# Mutations in a nanobody designed against a DUF7674 family protein

The starting design was a nanobody (VHH) modelled against a DUF7674 family protein from Burkholderiales. Nothing was measured experimentally; all structures and outcomes are computational predictions. Numbering is sequential along each chain.

Target: MMENWNGFITNLTQVELLKLARDDAISDWGEDIKITVLFASIGRKIAEEFDEYLPDELVYIFNIIESAMSASDIGLKTLVATGLLEALYSKAASDAILWKRIENQLGEASRKYLIEWGGWSE

Starting design: QVQLVESGGALVQPGGSLRLSCAASGFTFNTYYNRWYRQAPGKEREWVAGMSYGGNFISYEDSVKGRFTISRDDARNTVYLQMNSLKPEDTAVYYCNVYIGKSYWGQGTQVTVSS

Structure prediction before any mutation:
Amino acid sequence: MMENWNGFITNLTQVELLKLARDDAISDWGEDIKITVLFASIGRKIAEEFDEYLPDELVYIFNIIESAMSASDIGLKTLVATGLLEALYSKAASDAILWKRIENQLGEASRKYLIEWGGWSE
Amino acid sequence: QVQLVESGGALVQPGGSLRLSCAASGFTFNTYYNRWYRQAPGKEREWVAGMSYGGNFISYEDSVKGRFTISRDDARNTVYLQMNSLKPEDTAVYYCNVYIGKSYWGQGTQVTVSS
């Protein structure tokens, strides 16, 4: 359902840095921003500002992401996977220490998606 | 212009208590994080406690949980760190920090825990 992506964003933006990320993306791209671009903008900001979130905020953020990746709503799952998670990885991947710390926050469904998307083997 | 001024650092015995204050100015109320850091001699600066805008999220470094409490008085535009059950390992310069797209720091206040 299309409303589920909006609910996902509403829940994430209880975290103030992500509220700013949403507002910045809308300011940069306009109010008709493509939803995938909005999700990608949020994923990039999580990586860019990873060290600035409070520990409890990171738990909250990644629990919401994992819930969406584990849910039956395929539309929301696709937006989180191809928009948010791919952008998160793409922004962080060149810094192995940062990526390891982000990877440690990922839930099982999120991690499985990125492994399959990136073609990684253990 | 953002200005942060810490106060309240002192010499105390182990088991004692202190309350640090950080007076902040130069902000709008939109969004910002209030954080405390500390730096012991010869060590890197480490995060101690943080509070999000509005107080929805409050976090502590593991070694201070249950002993330290961060709080904010919006009318005085002041953030506090209540430090109880102080240990020699808590000896450090304590810094107030505000994050609003980048970090702003105070000058620091010295806390020394020694018998």

The nanobody sat on a largely helical, acidic surface. In CDR1, Tyr33 lay against target Leu17, Leu54 and Glu57, and Arg35 formed a salt bridge with target Glu52. In CDR2, Tyr53 met target Glu16, while Phe57 covered target Val15, Asp56, Glu57 and Tyr60. Binder Ser59 and framework Trp47 rested on target Pro55, and Tyr99 of CDR3 reached target Leu17, Glu49 and Glu52.

Each design was compared with the parent sequence, the best found up to then. All mutations were in the binder.

## 1. Positions 33, 53 and 57

This design had arginine in place of Tyr33, histidine in place of Tyr53 and lysine in place of Phe57, replacing aromatic contacts around target Leu54, Glu16 and Tyr60, respectively. Predicted affinity was much lower. No reliable complex emerged, and the mutations could not be judged separately.

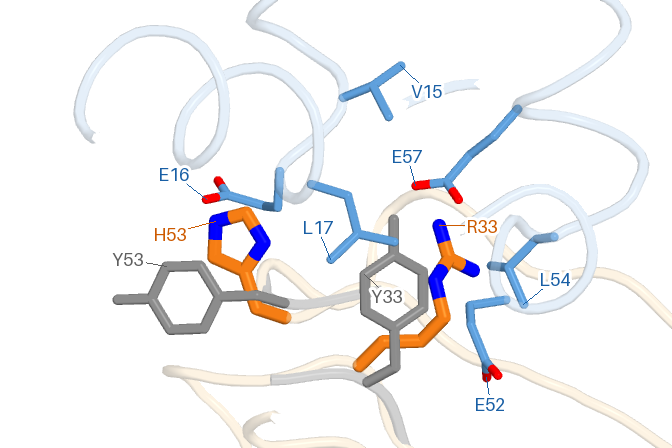
Arginine 33 and histidine 53 overlaid on the parent's pose near target Glu16 and Glu57, with old side chains gray, new ones orange and target residues blue. Each close-up shows one of several predicted models, with close polar atoms joined by dashes; the text goes by what most predictions agree on, which may be fewer bonds.

## 2. Positions 56 and 58

Serine was placed at both Asn56 and Ile58, which had grazed target Gln14 and Asp56, respectively. The design was expected to be a weaker binder. Ser56 made no consistent contact, Ser58 remained marginal, and binder Ser59 now leaned on target Asp56. These small changes did not explain the decline.

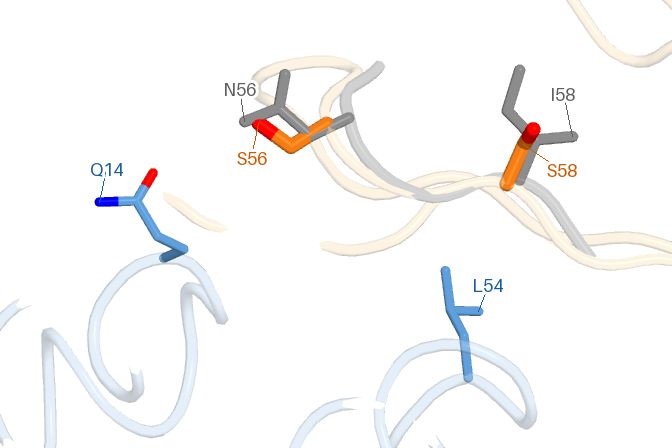
Serines 56 and 58 with target Gln14 and Leu54.

## 3. Positions 57, 58 and 99

The mutations were tryptophan in place of Phe57, lysine in place of Ile58 and histidine in place of Tyr99. Phe57 had covered target Val15 and Tyr60, Ile58 was peripheral, and Tyr99 had hydrogen-bonded to target Glu49. Predicted affinity fell sharply, and placement became uncertain. Tryptophan may have been too bulky, though it was not tested alone.

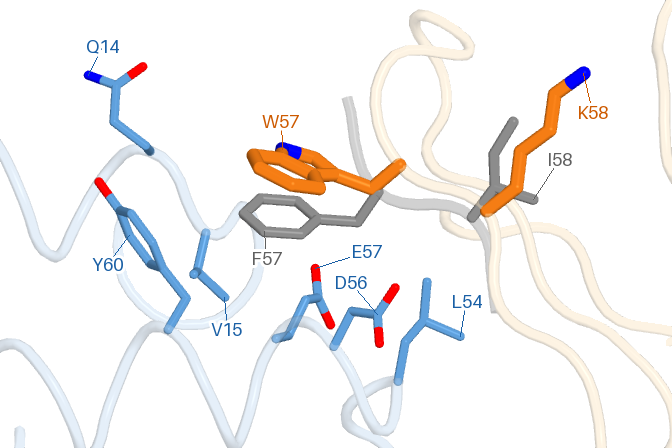
Tryptophan 57 and lysine 58 overlaid on the parent's pose near target Val15, Asp56 and Tyr60.

## 4. Positions 33, 50 and 59

Histidine went in place of Tyr33, arginine in place of Gly50 and threonine in place of Ser59. The first two had adjoined target Leu54, and Ser59 had hydrogen-bonded to the target's Asp56 backbone. A much weaker binder was predicted, with no dependable binding mode. Arginine may have lacked room where glycine had sat.

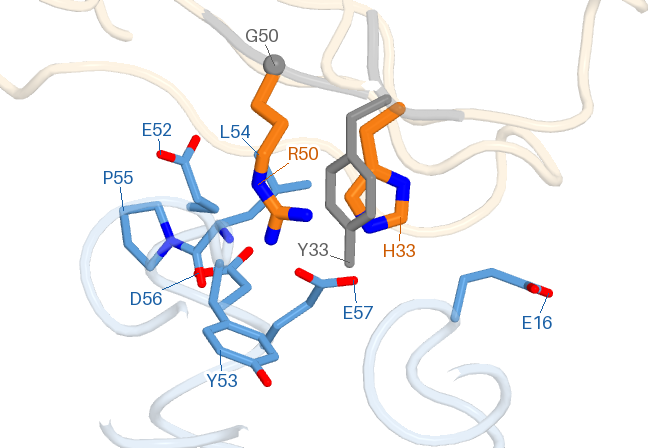
Histidine 33 and arginine 50 overlaid on the parent's pose near target Leu54, Pro55 and Glu57.

## 5. Position 35

Tyrosine in place of Arg35 altered a residue that engaged both the carboxylate and the backbone of target Glu52. Predicted affinity was lower. Tyrosine kept the backbone hydrogen bond and met target Leu54, while binder Tyr33 added backbone bonds at target Glu16 and Leu17. These gains apparently did not repay the lost salt bridge.

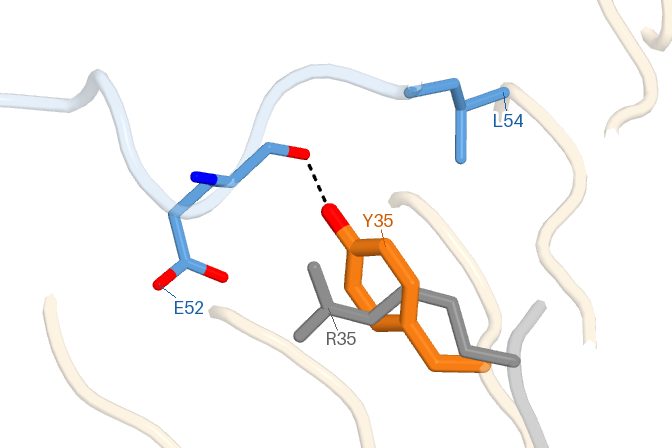
Tyrosine 35 with target Glu52 and Leu54.

## 6. Positions 33, 57 and 103

This design carried phenylalanine in place of Tyr33, asparagine in place of Phe57 and threonine in place of Ser103. Both aromatics had contacted target Glu57, and Ser103 had brushed target Glu52. It was expected to bind far more weakly, and its orientation was unresolved. Losing the Tyr33 hydroxyl or the Phe57 ring could have contributed.

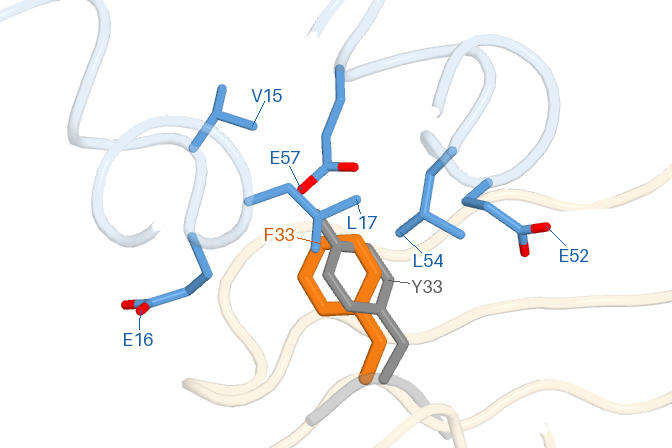
Phenylalanine 33 overlaid on the parent's pose near target Leu17, Leu54 and Glu57.

## 7. Position 33

The single mutation was lysine in place of Tyr33, whose hydroxyl had hydrogen-bonded to target Glu57. Predicted affinity was higher, and this became the parent sequence. Lysine formed a salt bridge with target Glu57, lay along Leu54 and made backbone-mediated hydrogen bonds with Glu16 and Glu52. Binder Arg35 also gained contact with target Leu54, and binder Tyr53 a backbone bond to target Glu16. A flexible cation probably suited this acidic cluster, its aliphatic stem preserving some nonpolar contact.

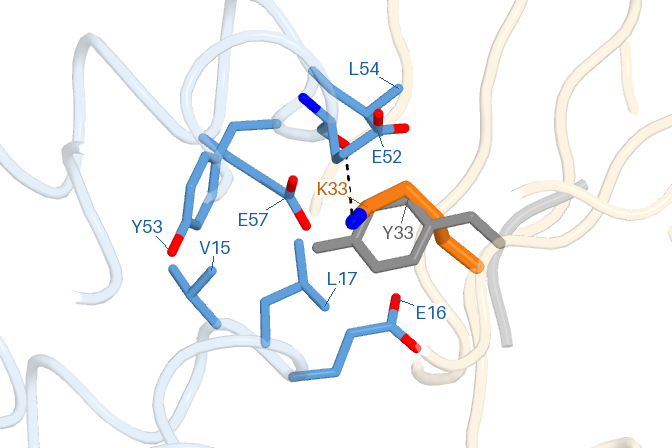
Lysine 33 with target Glu16, Glu52, Leu54 and Glu57.

## 8. Positions 32, 50 and 57

Aspartate was introduced in place of Tyr32, serine in place of Gly50 and valine in place of Phe57. These had lain by target Leu20, Leu54 and Tyr60, respectively. Predicted affinity dropped steeply, with no trustworthy pose. Removing aromatic surface while adding negative charge plausibly suited this target poorly.

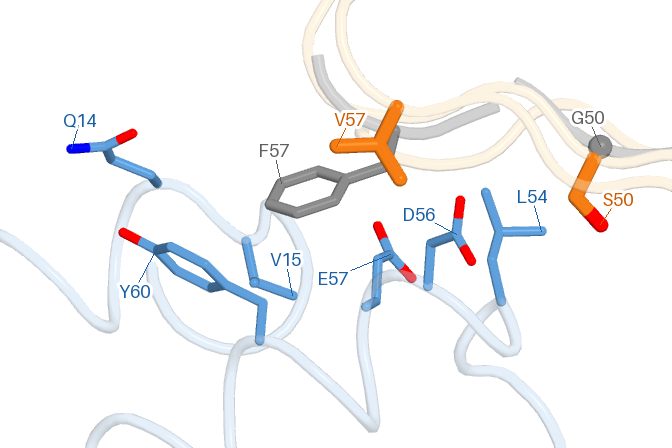
Valine 57 and serine 50 overlaid on the parent's pose near target Val15, Leu54 and Tyr60.

## 9. Positions 31, 32 and 53

The design had serine in place of Thr31, histidine in place of Tyr32 and phenylalanine in place of Tyr53. Tyr32 had rested on target Leu20, and the others had bordered target Glu16. A weaker binder was expected. Phe53 retained its contacts, but Ser31 disengaged, His32 left target Leu20, and binder Arg35 lost its bond to the target's Glu52 backbone. The cost may have been cumulative.

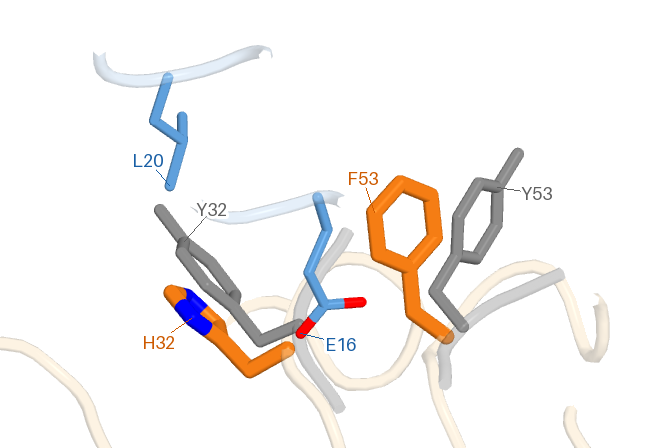
Phenylalanine 53 and histidine 32 with target Glu16 and Leu20.

## 10. Position 57

Leucine in place of Phe57 changed only the residue spanning target Val15, Asp56, Glu57 and Tyr60. Predicted affinity was far lower, and the nanobody could not be placed reliably. Hydrophobicity alone seemed insufficient, suggesting that the flat ring mattered.

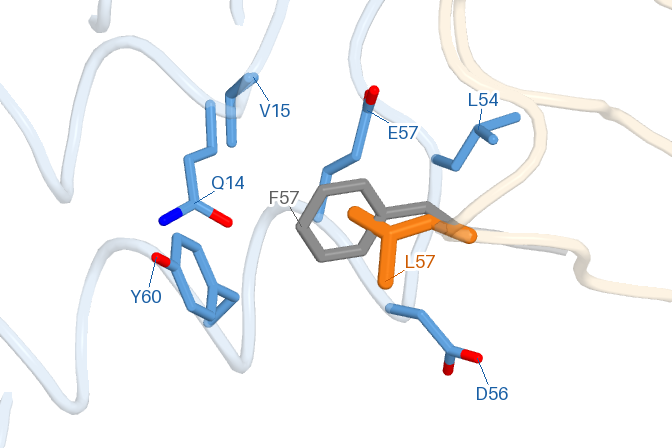
Leucine 57 overlaid on the parent's pose near target Val15, Glu57 and Tyr60.

## 11. Positions 35, 51 and 59

Asparagine stood in place of Arg35, phenylalanine in place of Met51 and valine in place of Ser59. The original residues had paired with target Glu52, skimmed Leu54 and bonded to the Asp56 backbone, respectively. The design was expected to be a much weaker binder and had no well-defined pose. Losing the charge and the hydroxyl together was a plausible cause.

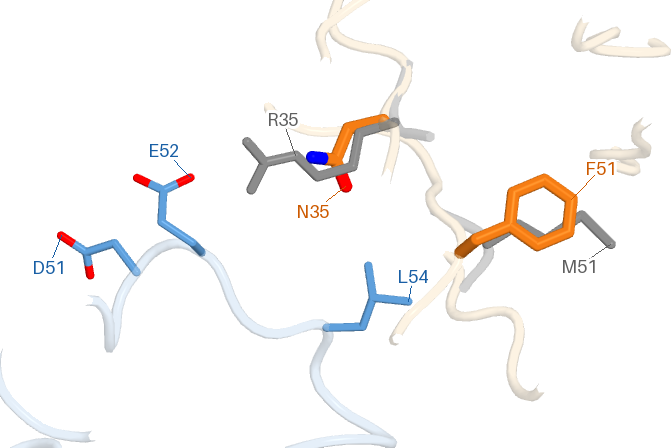
Asparagine 35 and phenylalanine 51 overlaid on the parent's pose near target Glu52 and Leu54.

## 12. Position 57

Tyrosine in place of Phe57 added a hydroxyl to the ring lying against target Val15 and Tyr60. Predicted affinity fell markedly, leaving no credible complex. Together with the leucine result, this suggested a closely fitted site that needed the ring but could not accommodate a polar extension.

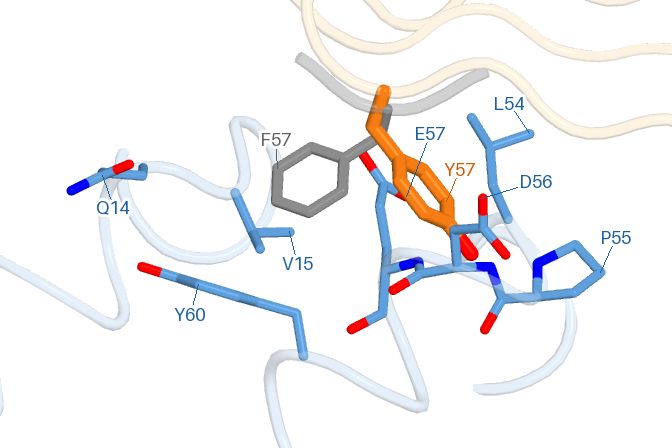
Tyrosine 57 overlaid on the parent's pose near target Val15, Asp56 and Tyr60.

## 13. Positions 32, 53 and 99

This design combined histidine in place of Tyr32 with glutamate in place of both Tyr53 and Tyr99. The tyrosines had contacted target Leu20, Glu16 and Glu49, respectively. Predicted affinity was about unchanged, and the parent was retained. His32 and Glu99 disengaged, Glu53 approached the like-charged target Glu57, and binder Arg35 lost its salt bridge. Binder Ser59 gained a hydrogen bond to target Asp56, but the contacts did not explain the tolerance.

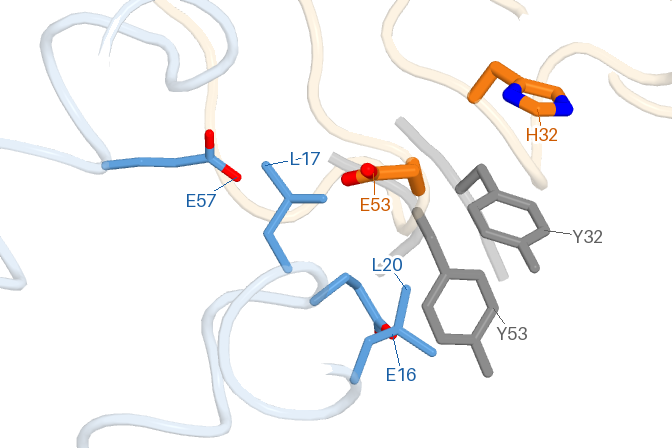
Glutamate 53 and histidine 32 with target Glu16, Leu20 and Glu57.

## 14. Position 51

Valine in place of Met51 shortened a residue that only skimmed target Leu54. The design was expected to bind about equally well and was not adopted. Valine was similarly peripheral, so this side chain probably contributed little.

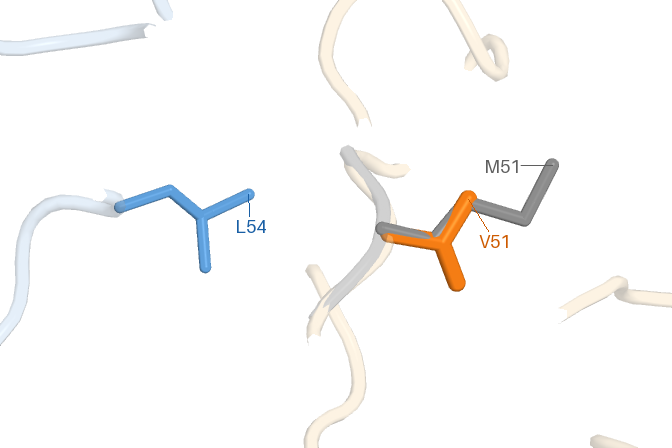
Valine 51 with target Leu54.

## 15. Positions 32 and 33

Lysine in place of Tyr32 and tyrosine in place of Lys33 exchanged the residues facing target Leu20 and Glu57. Predicted affinity was lower. Lys32 found no lasting partner, and Tyr33 offered target Glu57 a hydrogen bond instead of a salt bridge. The charge appeared useful only when positioned among the target's carboxylates.

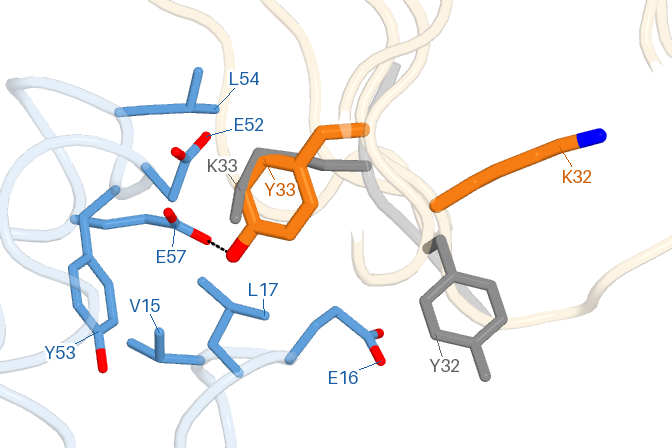
Tyrosine 33 and lysine 32 with target Glu16, Leu17 and Glu57.

## 16. Position 56

Histidine was tested in place of Asn56, which lightly touched target Gln14. A far weaker binder was predicted. Histidine held no consistent contact, but so small a loss did not account for so large an effect.

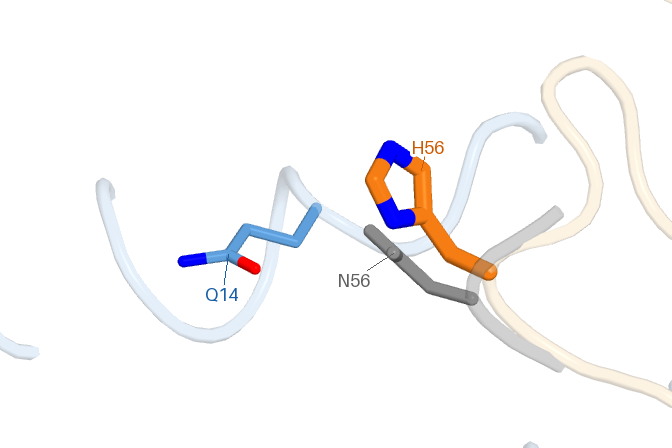
Histidine 56 with target Gln14.

## 17. Positions 59 and 103

The mutations were glutamate in place of Ser59, which sat against target Pro55 and the Asp56 backbone, and threonine in place of Ser103, near target Glu52. Predicted affinity was greatly reduced, and the pose was indeterminate. Glutamate may have crowded the site or been repelled by target Asp56.

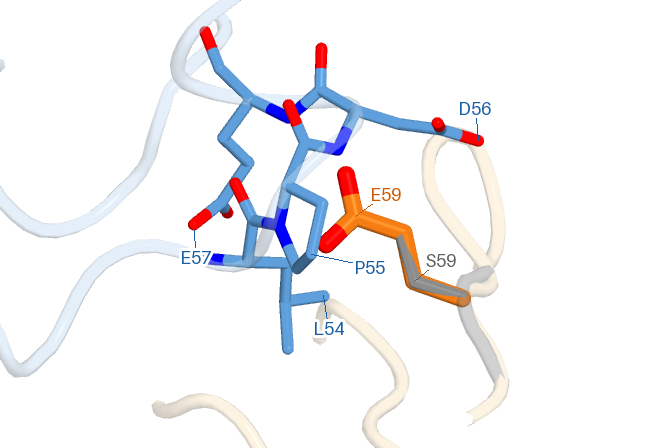
Glutamate 59 overlaid on the parent's pose near target Pro55, Asp56 and Glu57.

## 18. Positions 53, 56 and 103

This design had histidine in place of Tyr53, lysine in place of Asn56 and asparagine in place of Ser103. Tyr53 had engaged target Glu16, while the others grazed target Gln14 and Glu52. It was expected to be a stronger binder and became the parent sequence. His53 added a hydrogen bond to target Glu16, Lys56 lay against target Gln14 and Tyr60, and Asn103 hydrogen-bonded to target Glu52. Better reach and hydrogen bonding probably helped, although no mutation was isolated.

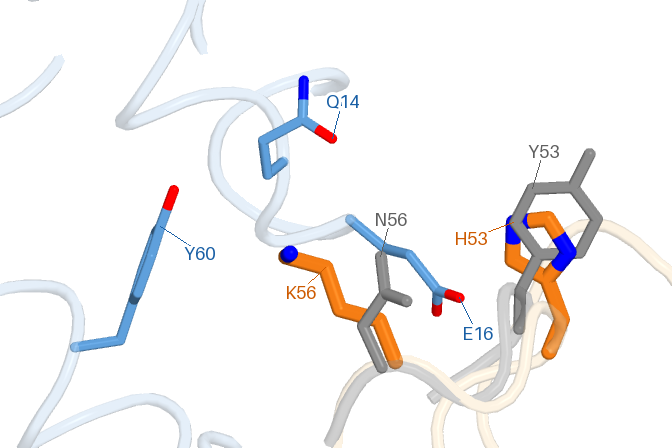
Histidine 53 and lysine 56 with target Gln14, Glu16 and Tyr60.

## 19. Positions 51 and 54

Glutamate went in place of Met51 and asparagine in place of Gly54, previously just within reach of target Leu54 and Glu16, respectively. Predicted affinity was higher, and both mutations were kept. Neither new residue made substantial contact. Binder Lys33, however, gained a salt bridge with target Glu16, while binder His53 lost its hydrogen bonds there. The benefit may therefore have been indirect, through a local rearrangement.

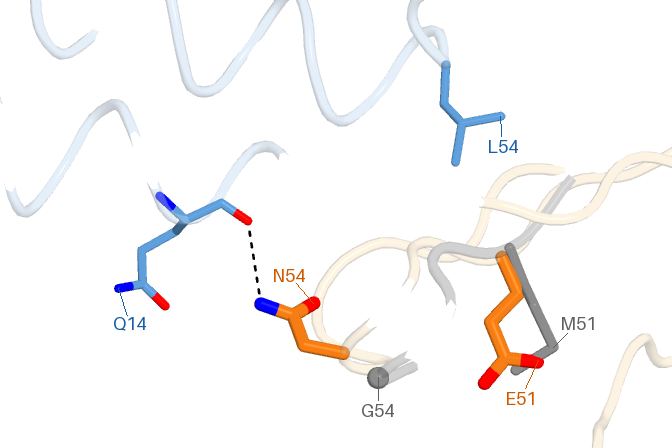
Asparagine 54 and glutamate 51 with target Gln14 and Leu54.

## The final design and the target's preferences

Design 19 was the best overall, with a confidently modelled interface and much higher predicted affinity than the start. It carried Lys33, Glu51, His53, Asn54, Lys56 and Asn103.

Final design: QVQLVESGGALVQPGGSLRLSCAASGFTFNTYKNRWYRQAPGKEREWVAGESHNGKFISYEDSVKGRFTISRDDARNTVYLQMNSLKPEDTAVYYCNVYIGKNYWGQGTQVTVSS

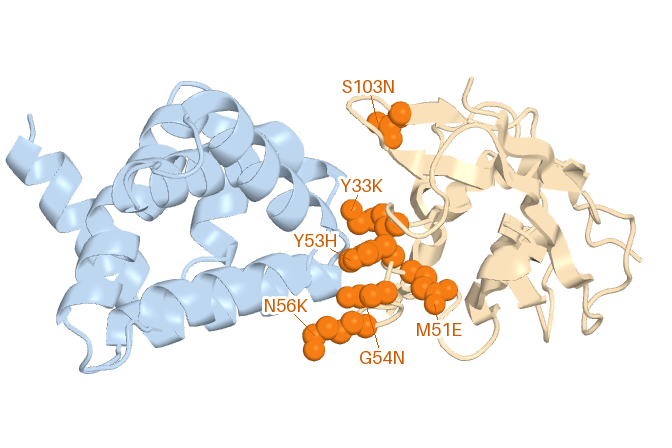
The final complex, with the target pale blue, the binder pale orange and side chains differing from the start as orange spheres.

The predictions favored precisely placed cations against this acidic surface: binder Lys33 between target Glu16 and Glu57, and binder Arg35 at target Glu52, both also lying against target Leu54. They strongly favored phenylalanine at binder position 57, over target Val15 and Tyr60.

Binder Trp47 and Ser59 covered target Pro55. A small hydrogen-bonding residue seemed preferable at 59, although it was never changed alone. Binder His53 and Asn103 supplied polar side chains beside target Glu16 and Glu52, with less certain individual value. Binder Tyr32 and Tyr99 covered target Leu20 and Leu17, yet one design lost both without a net predicted penalty.

The predictions argued against replacing binder Phe57, even with leucine or tyrosine, against tyrosine at 33 or 35, and against histidine at 56. Designs that enlarged binder Gly50 or Ser59 also fared poorly, though always alongside other mutations.